Student: How can a binder cover a site where leucine, valine and tryptophan lie among acidic and basic side chains, when burying a charge without a partner is costly? The target is a TIGR02450 family Trp-rich protein from Betaproteobacteria, possibly a single domain of it.

Target sequence: MPVRLNPRKLLLSKWTAVQPQHKEKHFLVTRVLLPDDPSQPITEVELEAVYTRRSRIIAWQALTDSSCWRQGWL

Starting nanobody: QLQLQESGPGLVKPSETLSLTCTVSGGSVSVEFYVLGWIRQPPGKGLEWIGHIYDDGRTRYEPSLENRVTISVDTSKNQFSLKLSSVTAADTAVYYCARVTREDPDPHRGQGTLVTVSS

The two are predicted to dock like this:
């Protein structure tokens, strides 16, 4: 079943990388980046690795790929 | 049932410090792997992340607020707090505290408290 996400509801959501890299398995969405033009769609979120506290900006649609991400801290 | 409740002054004068406390009831603030955070919603706008504190004490703050914000935890009182210094009218918003843990499927968020910055 395809994962459907609402980017407006992603703030503080929990994620697990299916194949963890660099000892980074569990993640938290810390920002939902709002576009300058509010009529434009949300495209990006900030994703923070819980263990390392490193963060990066990603396209939120990447989280819909269940081969890479699972919701929750599994 | 776990609940989060914001408390603090609803009116703050410009240049002063906004100070809010979140009280956790129905469970402990201190559990395995937690993140305690603050978010806000200015009038007519979406939710904005202010920052959070991890169970090991490390903090992360929104870069534009970083020099004005402090988040701290008092585990003995089952509380955590927000201090936002040098406020202006732009800081008027509904403020929410939030708790994220491994065991809960979704973040727990308080009901929100309106803080107005006005002379």
């Amino acid at each position: 079943m395809p994962v459907r996400l609402n980017p407006r509801k992603l703030l503080l959501s929990k994620w697990t990388a299916v194949q963890p890299q660099h000892k980074e398995k569990h993640f938290l969405v810390t920002r939902v980046l709002l576009p300058d033009d509010p009529s434009q769609p949300i495209t990006e979120v900030e994703l923070e690795a819980v263990y390392t506290r490193r963060s990066r900006i990603i396209a939120w649609q990447a989280l819909t790929d269940s081969s890479c991400w699972r919701q929750g801290w599994l | 049932q776990l609940q989060l409740q914001e408390s603090g002054p609803g009116l703050v004068k410009p240049s002063e410090t906004l100070s809010l406390t979140c009280t956790v009831s129905g469970g402990s603030v201190s559990v395995e792997f937690y993140v305690l955070g603050w978010i806000r919603q200015p009038p007519g706008k979406g939710l904005e992340w202010i920052g959070h504190i991890y169970d090991d004490g490390r903090t992360r703050y929104e870069p534009s607020l970083e020099n004005r914000v402090t988040i701290s935890v008092d585990t003995s009182k089952n509380q955590f707090s927000l201090k936002l210094s040098s406020v202006t009218a732009a800081d008027t918003a509904v403020y929410y505290c939030a708790r994220v843990t491994r065991e809960d499927p979704d973040p727990h968020r308080g009901q929100g408290t309106l803080v107005t910055v006005s002379s």

Tutor: It has to match both shape and polarity. The structures and binding outcomes here are all computed, coming from a model's assessment of predicted interfaces rather than from measurement. Each step mutates the template, meaning the best design so far, and is compared with it. Residues are numbered sequentially along each chain, without an antibody scheme.

Student: The first step is P105E in the binder's CDR3, where proline only grazes target K14. What happens?

Tutor: The two designs are about level by the score, so the template stays. Glutamate also just brushes K14, forming no salt bridge despite the opposite charge.

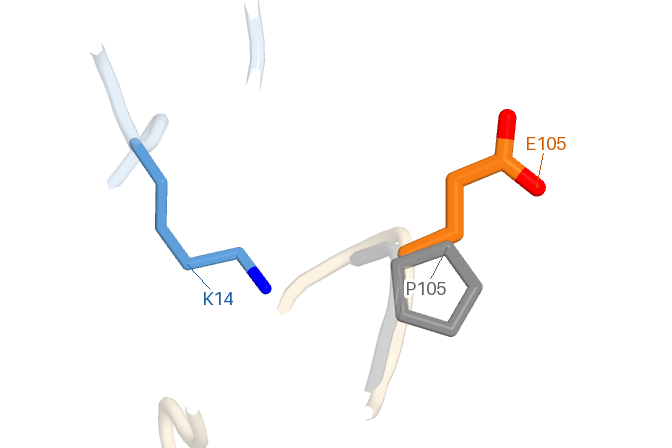
P105E beside target K14, with the old side chain gray, the new one orange and target residues blue. These views use one predicted model apiece and draw its polar contacts as dashes; some don't hold up in repeat predictions, and the text doesn't count them.

Student: Next door, binder D104 makes a backbone hydrogen bond to target K14. What about D104E?

Tutor: It is comparable by the score and is not kept. The bond survives, as a backbone interaction can when the side chain changes. Binder F33 gains contact with target V50, while binder R102 lets go of target W73.

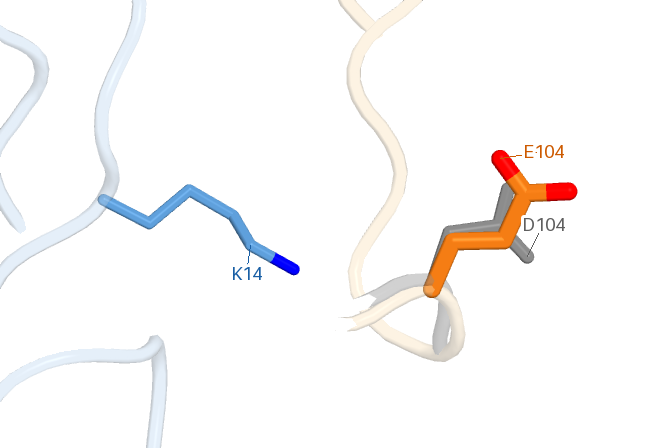
D104E shown with target K14.

Student: And P105D, replacing that lightly touching proline with the shorter acid?

Tutor: Again the score hardly moves, and the template stands. Aspartate only skims target K14, and a new contact between binder F33 and target Y51 brings no evident benefit.

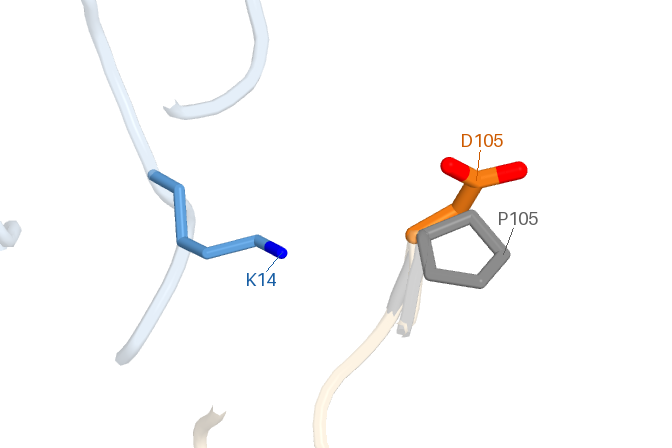
P105D shown with target K14.

Student: In CDR1, binder V35 rests against target L28. How does V35A fare?

Tutor: It is far superior by the score and becomes the template. Alanine has no stable target contact, but its neighbor Y34 now lies against target L28 and V50 and hydrogen bonds to target E48. Binder Y54, R58 and R60 give up some packing. The smaller side chain probably lets CDR1 settle so that the tyrosine reaches the surface.

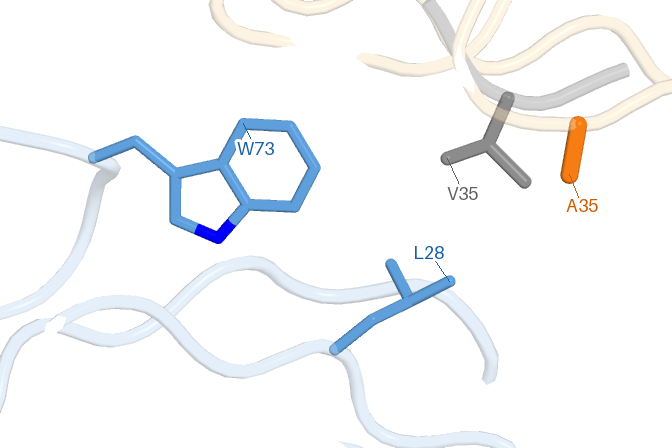
V35A with target L28 and W73.

Student: Binder Y34 now touches target L28, E48, V50 and W73, with that hydrogen bond to E48. What does Y34A do?

Tutor: By the score it is far inferior, and it is dropped. Alanine holds none of those contacts, and the links from binder D55 to target R53 and binder R60 to target T30 disappear. The earlier CDR2 packing returns without compensating. This supports the idea that V35A works through Y34.

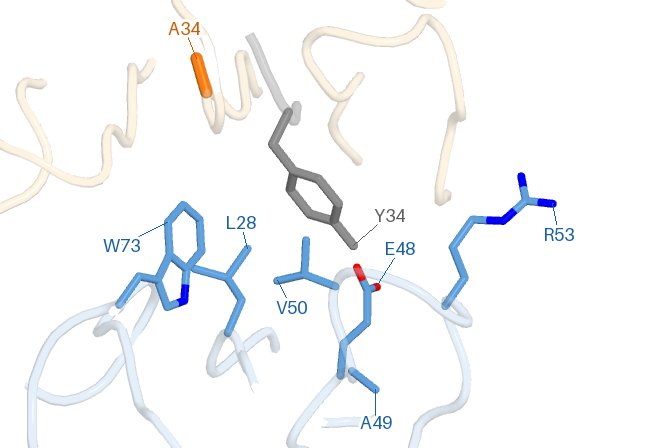
Y34A with target L28, E48, V50 and W73.

Student: In CDR2, binder R60 forms salt bridges with target E46 and E48 and hydrogen bonds with target T30 and S55. What follows from R60K?

Tutor: Roughly a tie by the score, so arginine stays. Lysine keeps the E48 bridge and the S55 bond, suggesting that a flexible positive side chain supplies most of what matters here.

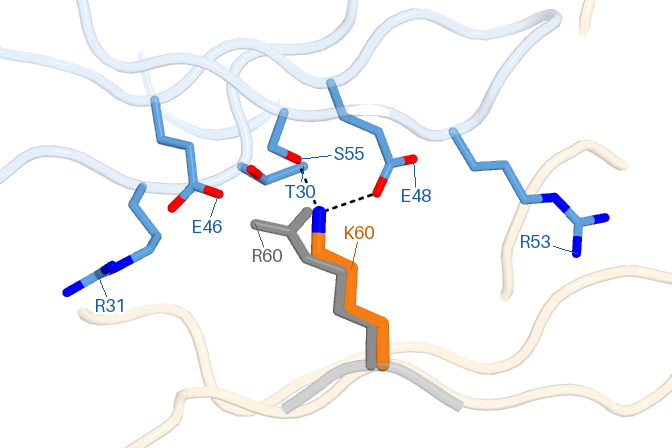
R60K with target T30, E46, E48 and S55.

Student: Binder D56, also in CDR2, has a salt bridge with target R53. What about D56W?

Tutor: That mutation is far inferior by the score and is rejected. The binder cannot be placed reliably, so its new contacts are unknown. Losing the charge pair, adding a bulky ring, or both could be responsible.

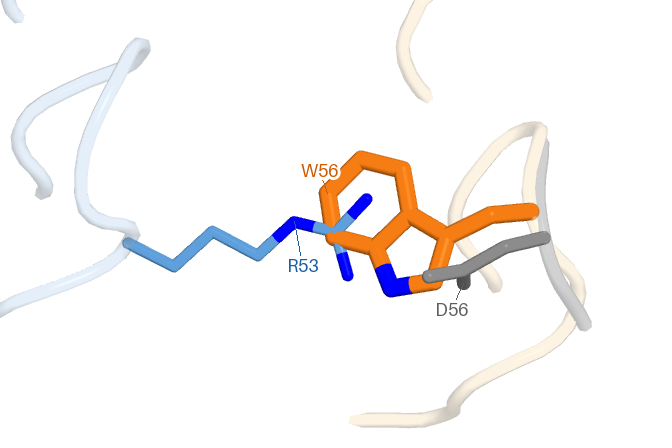
D56W laid onto the template's pose, near target R53.

Student: Suppose Y34M replaces the ring lying on target L28, E48, V50 and W73?

Tutor: The result is far inferior by the score, and tyrosine stays. No dependable binding arrangement emerges. Methionine is hydrophobic but has neither a flat ring nor a hydroxyl for E48, so greasiness alone seems insufficient.

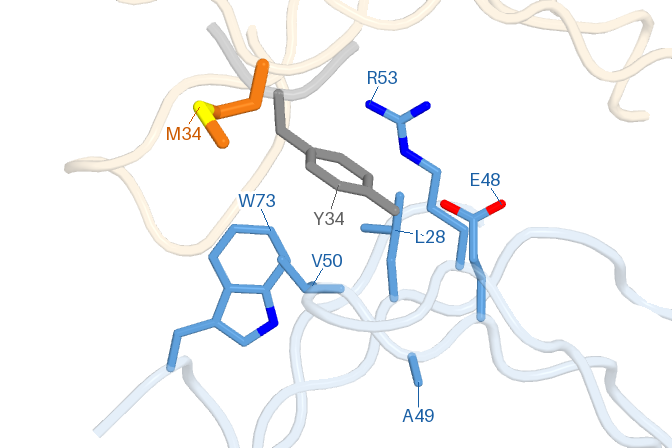
Y34M overlaid on the template's pose, with target L28, E48, V50 and W73.

Student: In CDR3, binder V100 sits against target L28 and W73. How does V100T compare?

Tutor: The score barely distinguishes them, and valine remains. Threonine keeps both contacts, probably because its branched shape is so close to valine's.

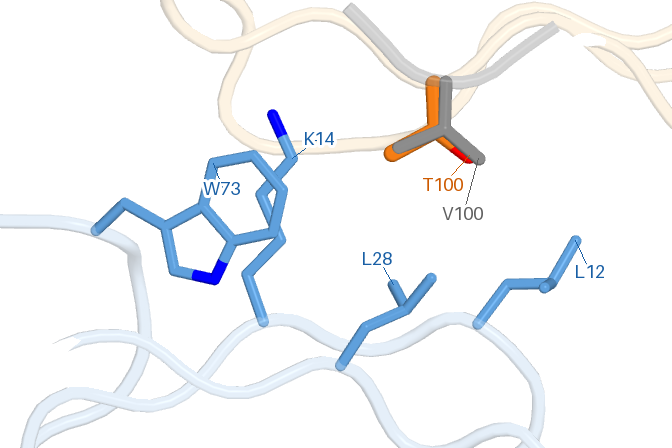
V100T with target L12, K14, L28 and W73.

Student: And V100N, at the same contact with target L28 and W73?

Tutor: This one is far inferior by the score and is discarded. Asparagine touches L28 but loses W73. Its amide is more polar than threonine's side chain and lacks the branch next to the backbone, which likely suits this nonpolar patch poorly.

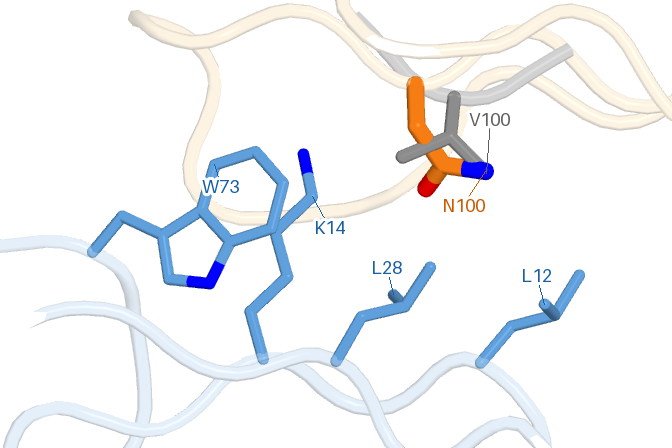
V100N with target L12, K14, L28 and W73.

Student: Binder R58 in CDR2 lies near target R53, positive beside positive. What does reversing the charge with R58E do?

Tutor: It comes out about even by the score and is not adopted. Glutamate does form a salt bridge with R53. Perhaps water screens this pair, making both repulsion and attraction weak.

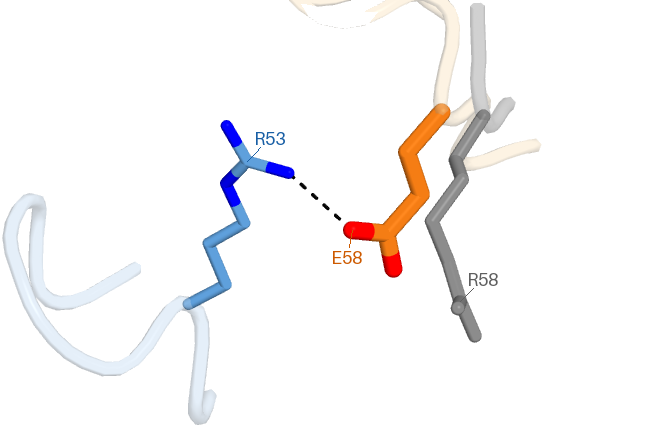
R58E shown with target R53.

Student: Binder Y34 hydrogen bonds to acidic target E48 while covering the nonpolar residues nearby. How about Y34K?

Tutor: Lysine is far inferior by the score, so the template is unchanged. The prediction settles on no trustworthy placement. Although lysine could in principle pair with E48, its charge probably fits badly beside target L28, V50 and W73.

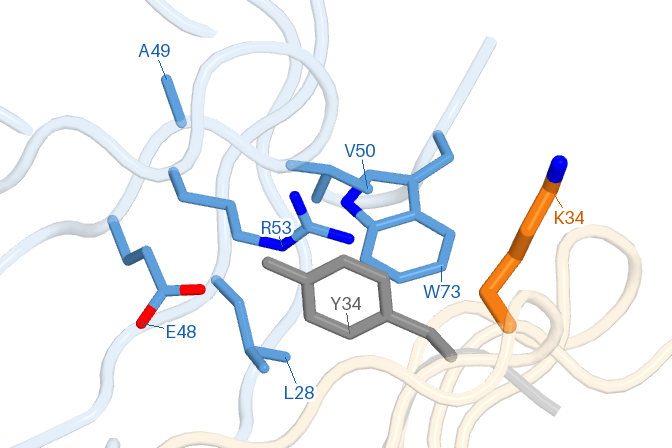
Y34K laid onto the template's pose, with target L28, E48, V50 and W73.

Student: What if R60Y replaces the arginine linking target T30, E46, E48 and S55?

Tutor: By the score, the variant is far inferior and is set aside. Its docking is too uncertain to read contacts from. Since lysine is tolerated, losing the positive charge beside the glutamates is a likely cause, though the rigid ring may contribute.

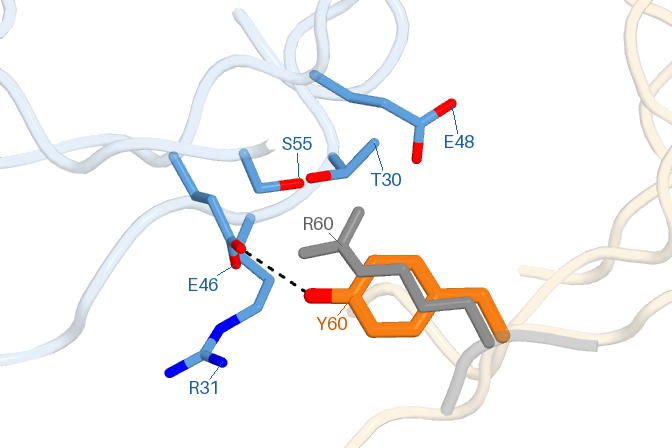
R60Y overlaid on the template's pose, with target T30, E46, E48 and S55.

Student: Binder H52 in CDR2 also hydrogen bonds to target E48. What comes of H52F?

Tutor: It is inferior by the score, and histidine stays. Phenylalanine meets target L12 and L28 but cannot bond to E48, and binder R60 loses its bond to target T30. The added packing apparently does not repay the lost polar interactions.

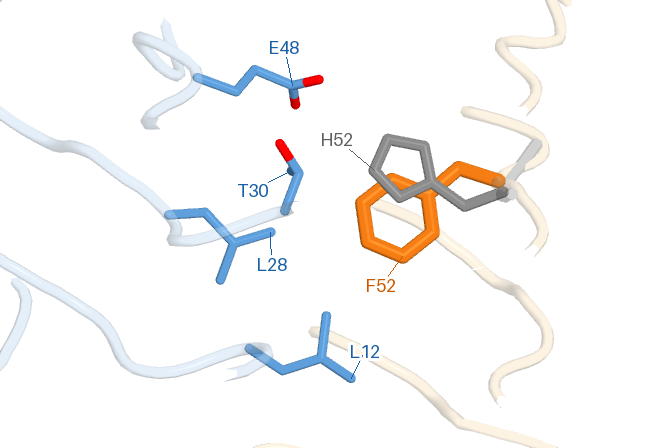
H52F with target L12, L28, T30 and E48.

Student: Binder P105 still only grazes target K14. How does P105E fare on the template carrying V35A?

Tutor: Here it is superior by the score and is carried forward. E105 makes a backbone hydrogen bond to K14, which also gains bonds from binder T101 and the backbone of binder E103. Binder D104 trades its K14 bond for contact with target G72, and binder V100 leaves target W73. Removing proline may free the loop to rearrange around K14. The same mutation is neutral in the starting design, so its value appears to depend on V35A.

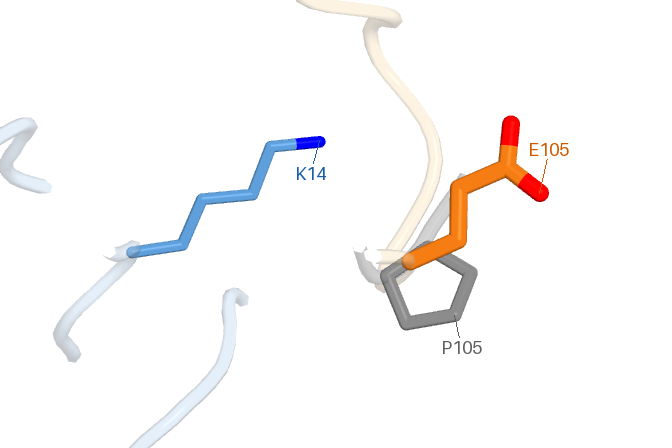
P105E shown with target K14.

Student: On this template, binder Y34 still contacts target L28, E48, V50 and W73. What about Y34L?

Tutor: Leucine proves far inferior by the score and is not retained. There is no reliable complex to inspect. Like methionine, it presumably cannot replace a broad ring that also donates a hydrogen bond.

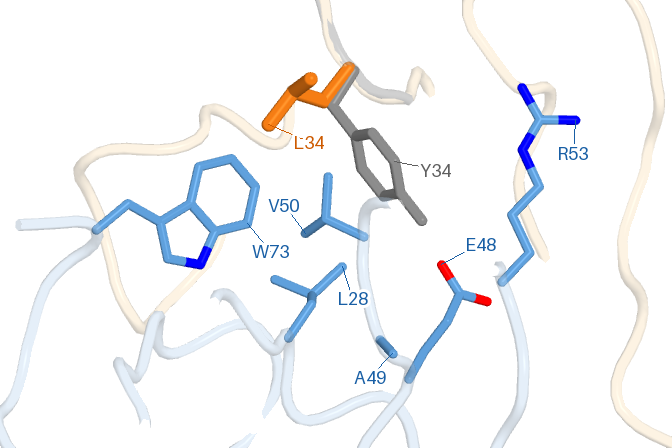
Y34L laid onto the template's pose, with target L28, E48, V50 and W73.

Student: Binder V100 now leans only on target L28. Does V100I change anything?

Tutor: The designs are much alike by the score, so valine stays. Isoleucine keeps the L28 contact and adds none, consistent with a preference for branching next to the backbone.

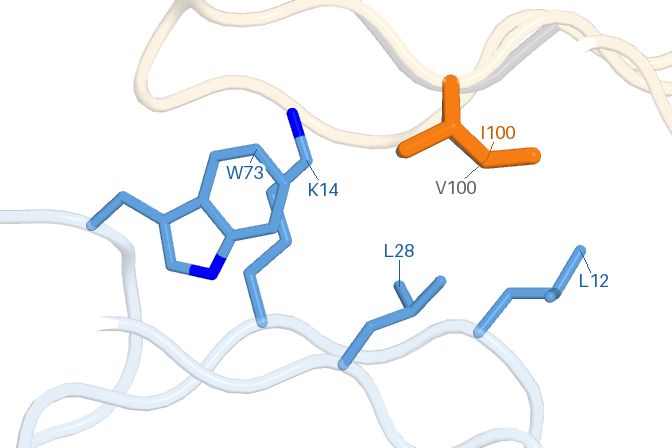
V100I with target L12, K14, L28 and W73.

Student: With P105E in place, what happens when Y34A removes the ring from target L28, E48, V50 and W73?

Tutor: It is again far inferior by the score and is rejected. Alanine makes no lasting contact, binder W49 loses target L11 and R31, and binder D56 loses target R53. Binder Y54 and R58 find contacts around target V50 and Y51, but neither these nor the CDR3 mutation seem able to replace tyrosine.

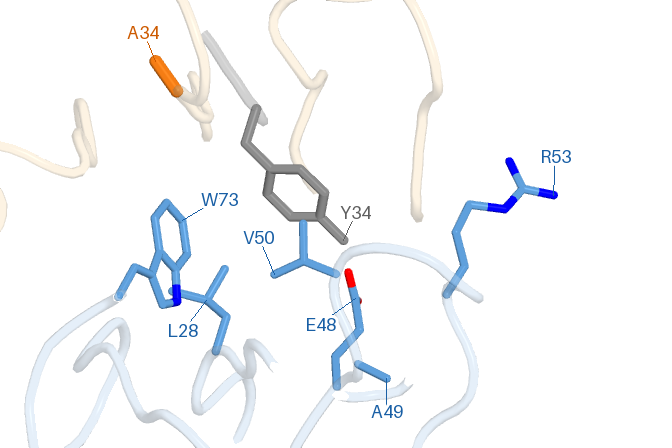
Y34A with target L28, E48, V50 and W73.

Student: Binder R58 still sits near the like charge of target R53. How does R58W do?

Tutor: Tryptophan is far inferior by the score, so arginine remains. The ring scarcely reaches R53. In CDR3, the bonds from T101 and E103 to target K14 that came with P105E vanish, as does the contact with target G72, while older contacts return. The bulk may shift the whole binder, though the local contacts do not explain how.

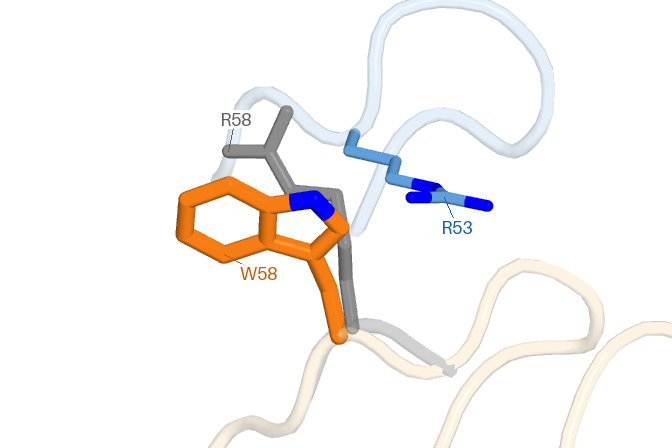
R58W shown with target R53.

Student: Which design is best overall?

Tutor: The one carrying V35A and P105E. It is far superior to the start by the score, and its interface is predicted with moderate confidence.

Final sequence: QLQLQESGPGLVKPSETLSLTCTVSGGSVSVEFYALGWIRQPPGKGLEWIGHIYDDGRTRYEPSLENRVTISVDTSKNQFSLKLSSVTAADTAVYYCARVTREDEDPHRGQGTLVTVSS

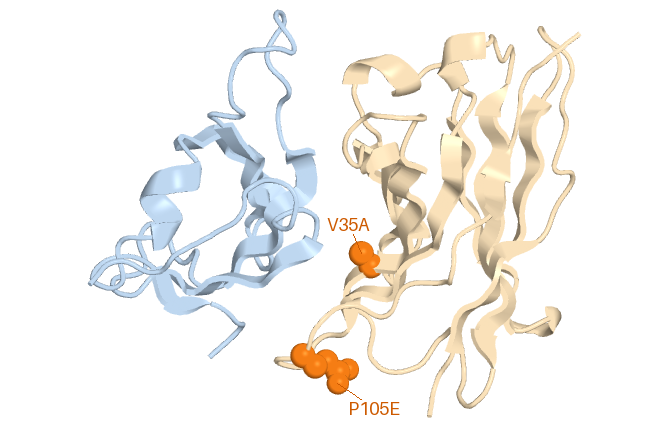
The final complex, with the target pale blue, the binder pale orange and the side chains changed by V35A and P105E as orange spheres.

Student: So what does this target want from a binder?

Tutor: The predictions favor tyrosine at binder position 34, covering target L28, V50 and W73 while hydrogen bonding to target E48, with a small alanine beside it at 35. They favor further polar partners for E48: histidine at binder 52 and arginine or lysine at 60. Binder Y54 also bonds there, and framework I39, W49 and E62 meet the patch formed by target L11, T30 and R31, though no step tests these.

Aspartate at binder 56 suits target R53, while 58 accepts arginine or glutamate. In CDR3, position 100 favors valine, threonine or isoleucine against target L28. With A35 present, glutamate at 105 is preferred to proline, in a loop that holds target K14 mainly through backbone bonds.

For predicted binding, avoid alanine, methionine, leucine or lysine at binder 34, asparagine at 100, and bulky aromatic replacements at 52, 56, 58 and 60.